# A nanobody against Chloroflexota cytochrome c

The target is cytochrome c from Chloroflexota, possibly a single domain of it.

Target sequence: MLLLACTRGGSTAASAPSEVERGGQLYVANCQTCHGGPTGGGMMDIPPPHNSNGHTWHHSDCQIVEIVLDGPGQMGEMMRRMMGAPGGAPQMPAFRGQLAEADVRAVLAFIRTWWTPEQQEWQARVTRQAC

Starting nanobody, numbered sequentially rather than by an antibody scheme: EVQLVESGGGLVQAGGSLRLSCAASGFTFSLYEMTWYRQAPGKEREWVAAISNDGMIAYADSVKGRFTISRDNSKNTVYLQMNSLKPEDTAVYYCNVYVDLGRFFDGDYWGQGTQVTVSS

Folding the sequences together gives this model.
Amino acid sequence: MLLLACTRGGSTAASAPSEVERGGQLYVANCQTCHGGPTGGGMMDIPPPHNSNGHTWHHSDCQIVEIVLDGPGQMGEMMRRMMGAPGGAPQMPAFRGQLAEADVRAVLAFIRTWWTPEQQEWQARVTRQAC
Amino acid sequence: EVQLVESGGGLVQAGGSLRLSCAASGFTFSLYEMTWYRQAPGKEREWVAAISNDGMIAYADSVKGRFTISRDNSKNTVYLQMNSLKPEDTAVYYCNVYVDLGRFFDGDYWGQGTQVTVSS
């Protein structure tokens, strides 16, 4: 079969994608199947959507990064022992080894664009306090 | 054992008011953020308002200026005062608490909801 060799960039040098653009690509590849898109992930909150109708904007950057990289089980287990929480299975895989911290922060930059300005301010405040 | 029970819904004419209550039990209420959501038939659940344990408050744009969230920690109750109601406010209203004994996606609890119907 004939090989297609059409690599058509513009005549200008391609610029690197922004953090938000790279985060969007990573989100589609790693997150969207389970968490849905900017307009929703379903009629039920399982798994929770990351848009303004979910709970993600309630959490600090560092909490989100830790959950994505290490899964809730490792950190959740430590905190559960300190707090006496009932045991539960993690619902999300740990992405360490597949995504770097910078990748997760790019994803977060992308989903932050879905939140209202008030939610963005709320999340920024929680990040300053916890991180 | 976490329980959330909404009340105060009903039928009201456009321009009217209702006050919703959500009575909570089974957790240390004063430590957690309380949130109101609503869901109209055929639509996704929509965030309405949140109140943190330290009194920070946020509203969805569609209700800002008309709805007021508040809490009474002595009664383990969160409230939603709804004024200037419009037909588009018609929905089942749910309260929600995100109970996580370590900060993560465990313990998301919902009430059974209370119907609000705004007639024109």

All structures and outcomes described here are predictions from a structural model, unverified by experiment.

## Round 1: Met56Arg, Phe104Tyr, Gly107Leu and Asp108Glu

The binder's Met56, in CDR2, lies against target Trp122 and Arg125. In CDR3, Phe104 touches target Met75, Asp108 touches target His55, and Gly107 has no lasting partner.

The variant's predicted affinity for the target decreases, and the parent sequence, the best design so far, is kept. The model cannot place the variant reliably. Arg56 might be repelled by target Arg125, but any of the changes could be responsible.

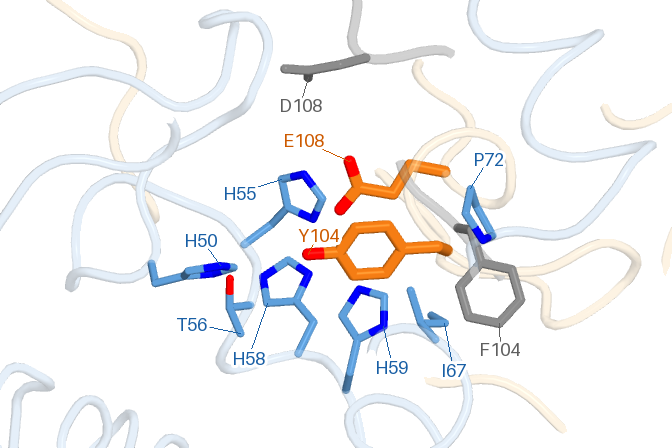
Phe104Tyr and Asp108Glu near target His55, His58, His59 and Ile67, with old side chains gray, new ones orange and target residues blue. The close-ups each come from a single predicted structure, whose polar contacts are dashed; the text follows the consensus of the predictions, so the two can differ.

## Round 2: Tyr59Arg and Gly102Met

The binder's Tyr59, in CDR2, only grazes target Glu118, while Gly102 in CDR3 makes no consistent contact.

Compared with the parent sequence, the pair produces tighter predicted binding, and both changes are carried forward. Arg59 forms a salt bridge and a backbone hydrogen bond with Glu118, while Met102 finds no partner. The binder shifts, bringing its Lys64 closer against Glu118 and breaking a hydrogen bond from its Tyr37 to the backbone of target Gly54. Charge pairing is the likeliest benefit, though it is not tested alone.

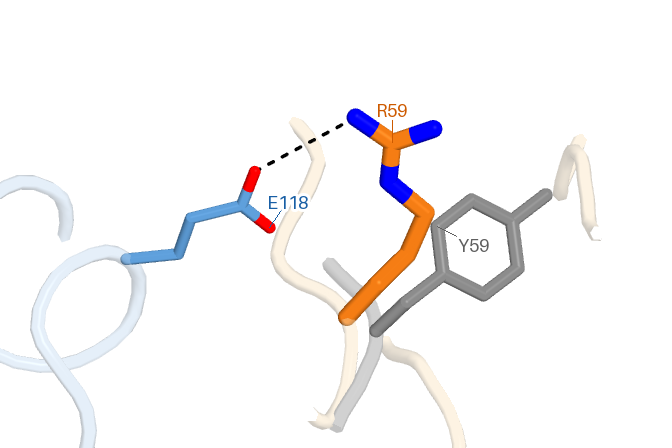
Tyr59Arg beside target Glu118.

## Round 3: Ile51Val, Asp54Glu, Met56Trp and Arg59Asn

All four changes fall in CDR2. Ile51 and Asp54 lightly brush target Trp122 and Arg125, respectively; Met56 rests on both, and Arg59 pairs with target Glu118.

Given these changes, predicted binding drops, so the parent sequence stands. Val51 and Trp56 keep their predecessors' contacts, and Glu54 hydrogen-bonds to target Gln129 as the binder shifts. Neutral Asn59 retains the backbone hydrogen bond but loses the salt bridge, which may explain part of the drop.

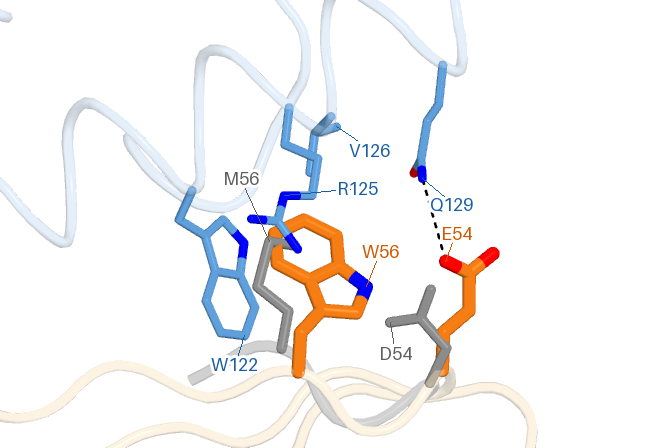
Met56Trp and Asp54Glu with target Trp122, Arg125, Val126 and Gln129.

## Round 4: Arg59Tyr, Asp100Glu, Leu101Val and Met102Gly

The binder's Arg59 holds target Glu118, whereas the three CDR3 residues have no regular contacts.

Were the binder to take on these changes, the predicted result would be a large loss of binding. The parent sequence is retained. No dependable complex emerges. Undoing round 2 removes the Arg59 salt bridge, but the size of the loss suggests that Glu100 or Val101 also costs something.

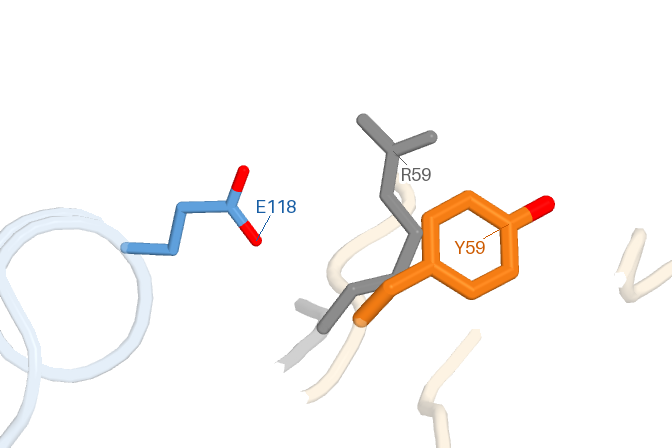
Arg59Tyr beside target Glu118.

## Round 5: Ala58His, Tyr98His, Asp100Gln and Phe104Leu

The binder's Ala58, in CDR2, sits against target Glu118. In CDR3, Tyr98 touches target His55 and His59, Phe104 touches target Met75, and Asp100 has no settled partner.

This variant leads to a large loss of predicted affinity and is set aside. Its placement is uncertain, so the cause is too. Histidine may be too bulky for the space that Ala58 occupies.

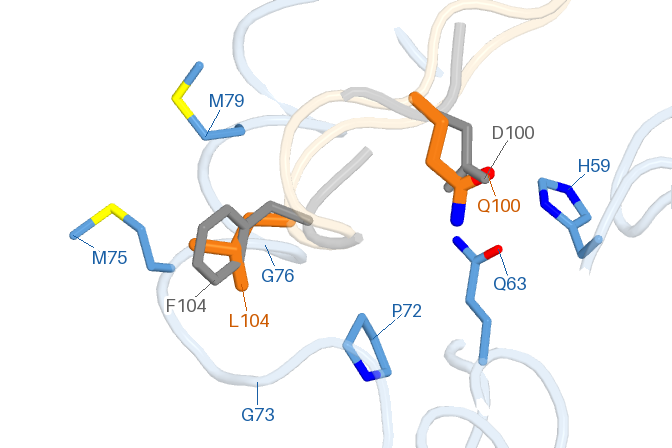
Phe104Leu and Asp100Gln, overlaid on the parent's pose, near target His59, Gln63, Pro72 and Met75.

## Round 6: Glu33Phe and Asp106Asn

The binder's Glu33, in CDR1, hydrogen-bonds to target His58 and nestles against it and Trp122. Asp106 in CDR3 makes no persistent contact.

The variant's predicted affinity decreases sharply, and neither change is kept. The model offers no trustworthy arrangement. Phenylalanine cannot replace the carboxylate's hydrogen bond, a plausible cause, although losing the charge of Asp106 may also matter.

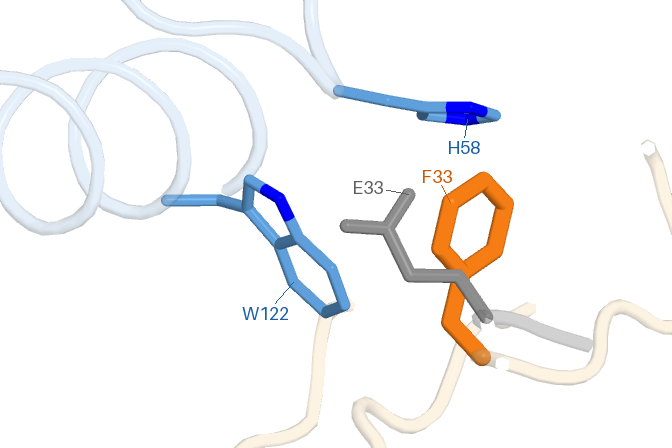
Glu33Phe with target His58 and Trp122.

## Round 7: Glu33Leu and Asp108Val

Both binder residues hydrogen-bond to target histidines, Glu33 to His58 and Asp108 to His55.

Relative to the parent sequence, the pair produces much looser predicted binding and is discarded. The variant has no well-defined position on the target. Hydrocarbon side chains would leave both histidines without these polar partners, which probably outweighs any hydrophobic gain.

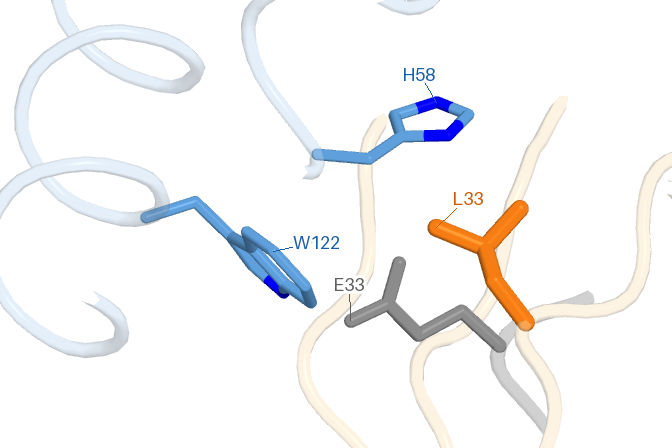
Glu33Leu with target His58 and Trp122.

## Round 8: Phe105Met and Gly107Phe

In the binder's CDR3, Phe105 leans on Arg80 and Met83 in a target helix, while Gly107 lacks a stable contact.

With these changes, predicted binding rises substantially, and the variant becomes the parent sequence. Met105 lies along target Gly76 and Arg80, and Phe107 meets Met83, as does the binder's Leu101. Elsewhere, binder Asp61 reaches target Thr116 and binder Tyr98 reaches target His58. Flexible methionine and an added ring seem to help the loop cover this methionine-rich helix, though their shares cannot be separated.

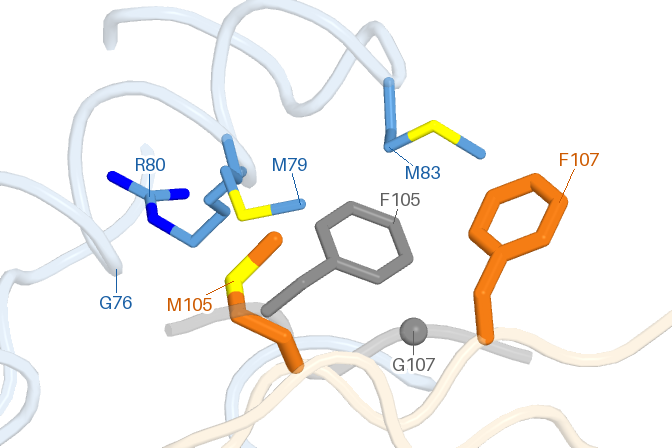
Phe105Met and Gly107Phe with target Gly76, Met79, Arg80 and Met83.

## Round 9: Arg59His and Leu101Ile

The binder's Arg59 is paired with target Glu118, and Leu101 touches target Met83.

Adopting both changes would bring a predicted loss of binding, so the parent sequence remains. His59 in the binder keeps the backbone hydrogen bond without the salt bridge, and Ile101 has no consistent contact. As with asparagine, a shorter and largely neutral side chain appears to serve Glu118 less well than arginine.

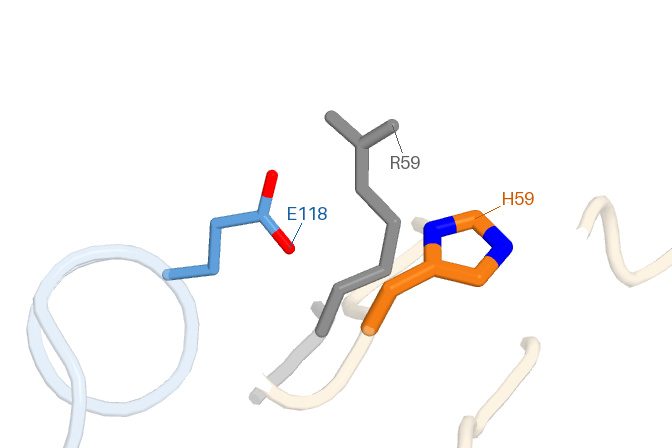
Arg59His beside target Glu118.

## Round 10: Glu33Leu and Arg59His

The binder's Glu33 hydrogen-bonds to target His58 and touches Trp122, while Arg59 bridges to target Glu118.

The variant shows a steep loss of predicted affinity and is not taken further. The model cannot dock it convincingly. The fall exceeds that of round 9, which shares Arg59His, again suggesting that Glu33 matters.

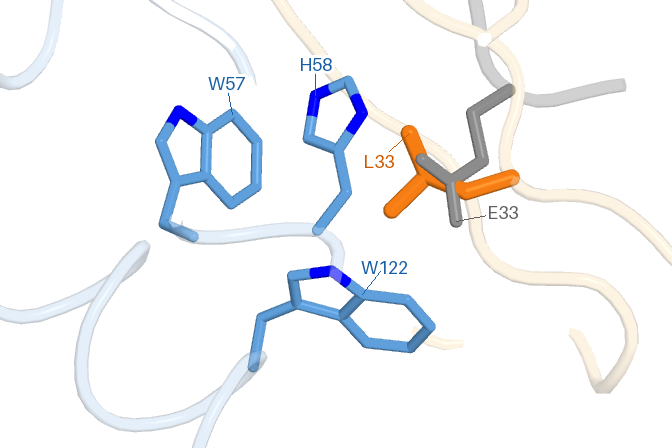
Glu33Leu with target Trp57, His58 and Trp122.

## Round 11: Asn53Asp, Tyr98Phe, Asp100Thr and Leu101Ile

The binder's Asn53, in CDR2, has no steady partner. Tyr98 touches target His55 and His58, hydrogen-bonding to the latter. Asp100 touches target His59 and hydrogen-bonds to Gln63, and Leu101 rests on target Met83.

The variant's predicted affinity increases, and all four changes enter the parent sequence. Phe98 and Thr100 keep their histidine contacts but give up the hydrogen bonds, and Asp53 remains unpaired. Ile101 moves to target Met79, and binder Asp106 gains contact with target His59. Closer packing may compensate for the lost bonds, but the contacts do not clearly explain the gain. Leu101Ile also appears in round 9, so its worth cannot be judged apart from its companions.

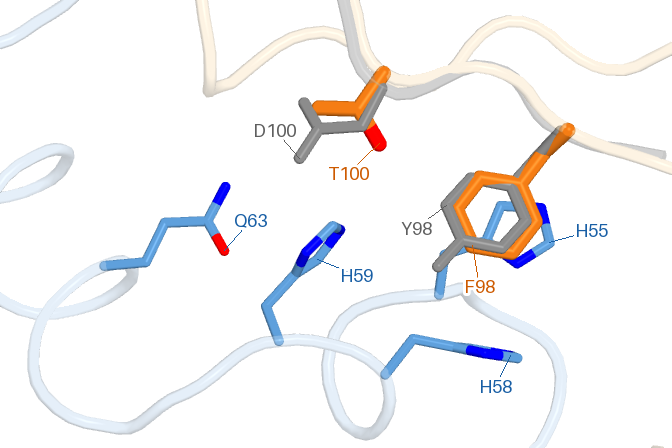
Tyr98Phe and Asp100Thr with target His55, His58, His59 and Gln63.

## Round 12: Asp54Lys and Ala58Thr

The binder's Asp54 now forms a salt bridge with target Arg125, and Ala58 is tucked against target Trp57, Glu118 and Gln119.

Against the parent sequence, these changes produce far looser predicted binding and are dropped. No reliable binding mode is found. Lysine would turn attraction to Arg125 into repulsion, and branched threonine may crowd the alanine's niche.

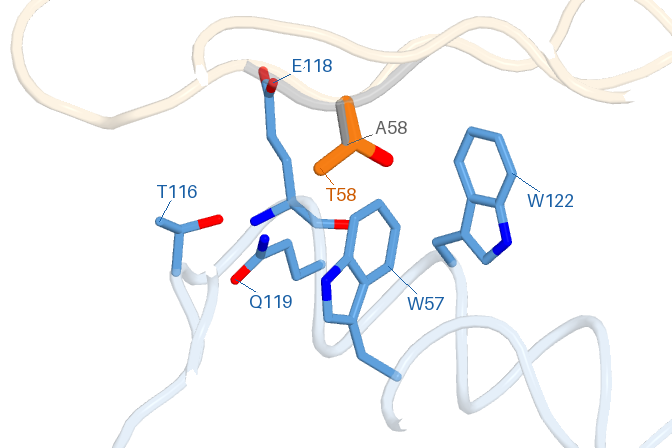
Ala58Thr, overlaid on the parent's pose, among target Trp57, Thr116, Glu118, Gln119 and Trp122.

## Round 13: Asp54Tyr and Arg59Pro

The binder's Asp54 and Arg59 form salt bridges with target Arg125 and Glu118, respectively.

Given this pair, predicted binding drops steeply, leaving the parent sequence in place. Tyr54 hydrogen-bonds to target Gln129, while Pro59, with neither a charge nor a backbone NH, merely touches Glu118. The binder's Asp61 also ends up near the like-charged Glu118. Losing both bridges probably accounts for much of the fall.

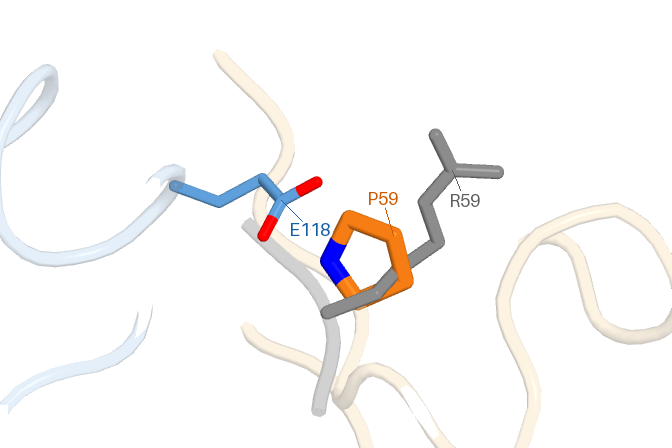
Arg59Pro beside target Glu118.

## Round 14: Asn96Asp and Phe104Leu

In CDR3, Asn96 skims target His55, and Phe104 lies on target Ile67, Pro72 and Gly76.

Were the binder to take on this pair, the predicted result would be essentially no change in binding. The parent sequence is kept. Asp96 remains peripheral, while Leu104 settles against target His59, Gln63, Ile64 and Ile67. One set of packing contacts seems to replace another, so a ring may be unnecessary here.

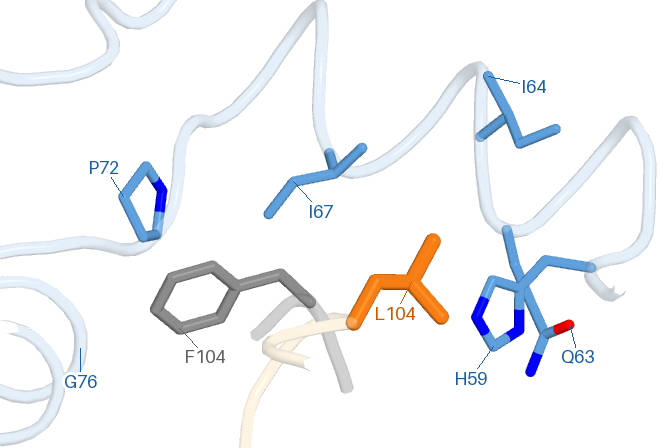
Phe104Leu with target His59, Gln63, Ile64, Ile67, Pro72 and Gly76.

## Round 15: Thr35Val and Ala58Leu

The binder's Thr35, in CDR1, makes only glancing contact with target His58. Ala58 fits against target Trp57, Glu118 and Gln119.

This variant gives a large loss of predicted affinity and is not adopted. Its position on the target is unresolved. Histidine, threonine and leucine at binder position 58 all accompany large losses, which suggests limited room, although none is tested alone.

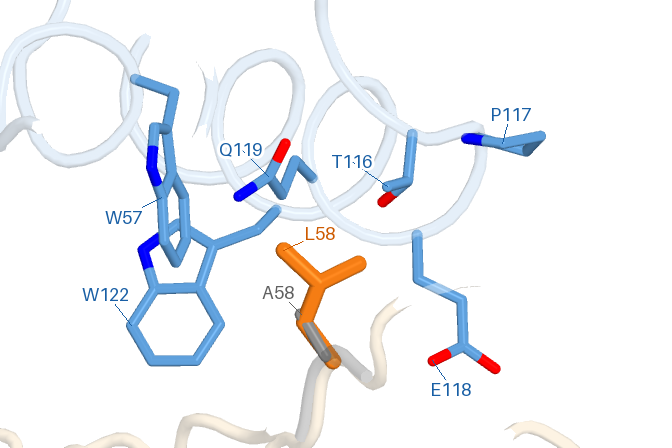
Ala58Leu, overlaid on the parent's pose, among target Trp57, Thr116, Pro117, Glu118, Gln119 and Trp122.

## The resulting design

The best design overall is the round 11 variant, which has a confidently modelled interface and is predicted to bind far better than the starting nanobody. It carries Asn53Asp, Tyr59Arg, Tyr98Phe, Asp100Thr, Leu101Ile, Gly102Met, Phe105Met and Gly107Phe.

Final sequence: EVQLVESGGGLVQAGGSLRLSCAASGFTFSLYEMTWYRQAPGKEREWVAAISDDGMIARADSVKGRFTISRDNSKNTVYLQMNSLKPEDTAVYYCNVFVTIMRFMDFDYWGQGTQVTVSS

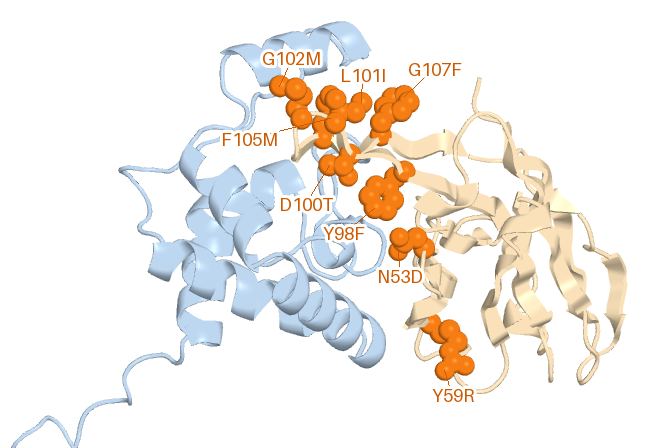
The whole final complex, with the target pale blue, the binder pale orange and side chains that differ from the start as orange spheres.

## What the target wants from a binder

Along the target helix bearing Glu118, Trp122 and Arg125, the predictions favor complementary charges around a snug core. The binder's Arg59 and Lys64 pair with Glu118, and Asp54 pairs with Arg125. Its Ala50, Ser52 and Met56 cover Trp122, while position 58 appears to need a small side chain. Framework Tyr37, Arg45 and Trp47 hold the target's Asn53 loop through backbone hydrogen bonds.

At the target's histidines, the predictions favor acidic partners: binder Glu33 for His58, Asp108 for His55 and Asp106 for His59. The binder's Phe98 and Thr100 pack beside them without hydrogen bonds.

The target surface spanning Ile67, Met75, Met79 and Met83 appears to suit hydrophobic CDR3 residues: Ile101, Met102, Met105 and either phenylalanine or leucine at 104. The binder's Arg103 adds a salt bridge to target Glu66. Phe107 arrives with the largest predicted gain but has no clear contact in the final model.

Since every round combines changes, these preferences are inferences. The predictions argue against hydrophobic replacements for binder Glu33 or Asp108, added bulk at 58, and giving up the negative charge at 54 or the positive charge at 59.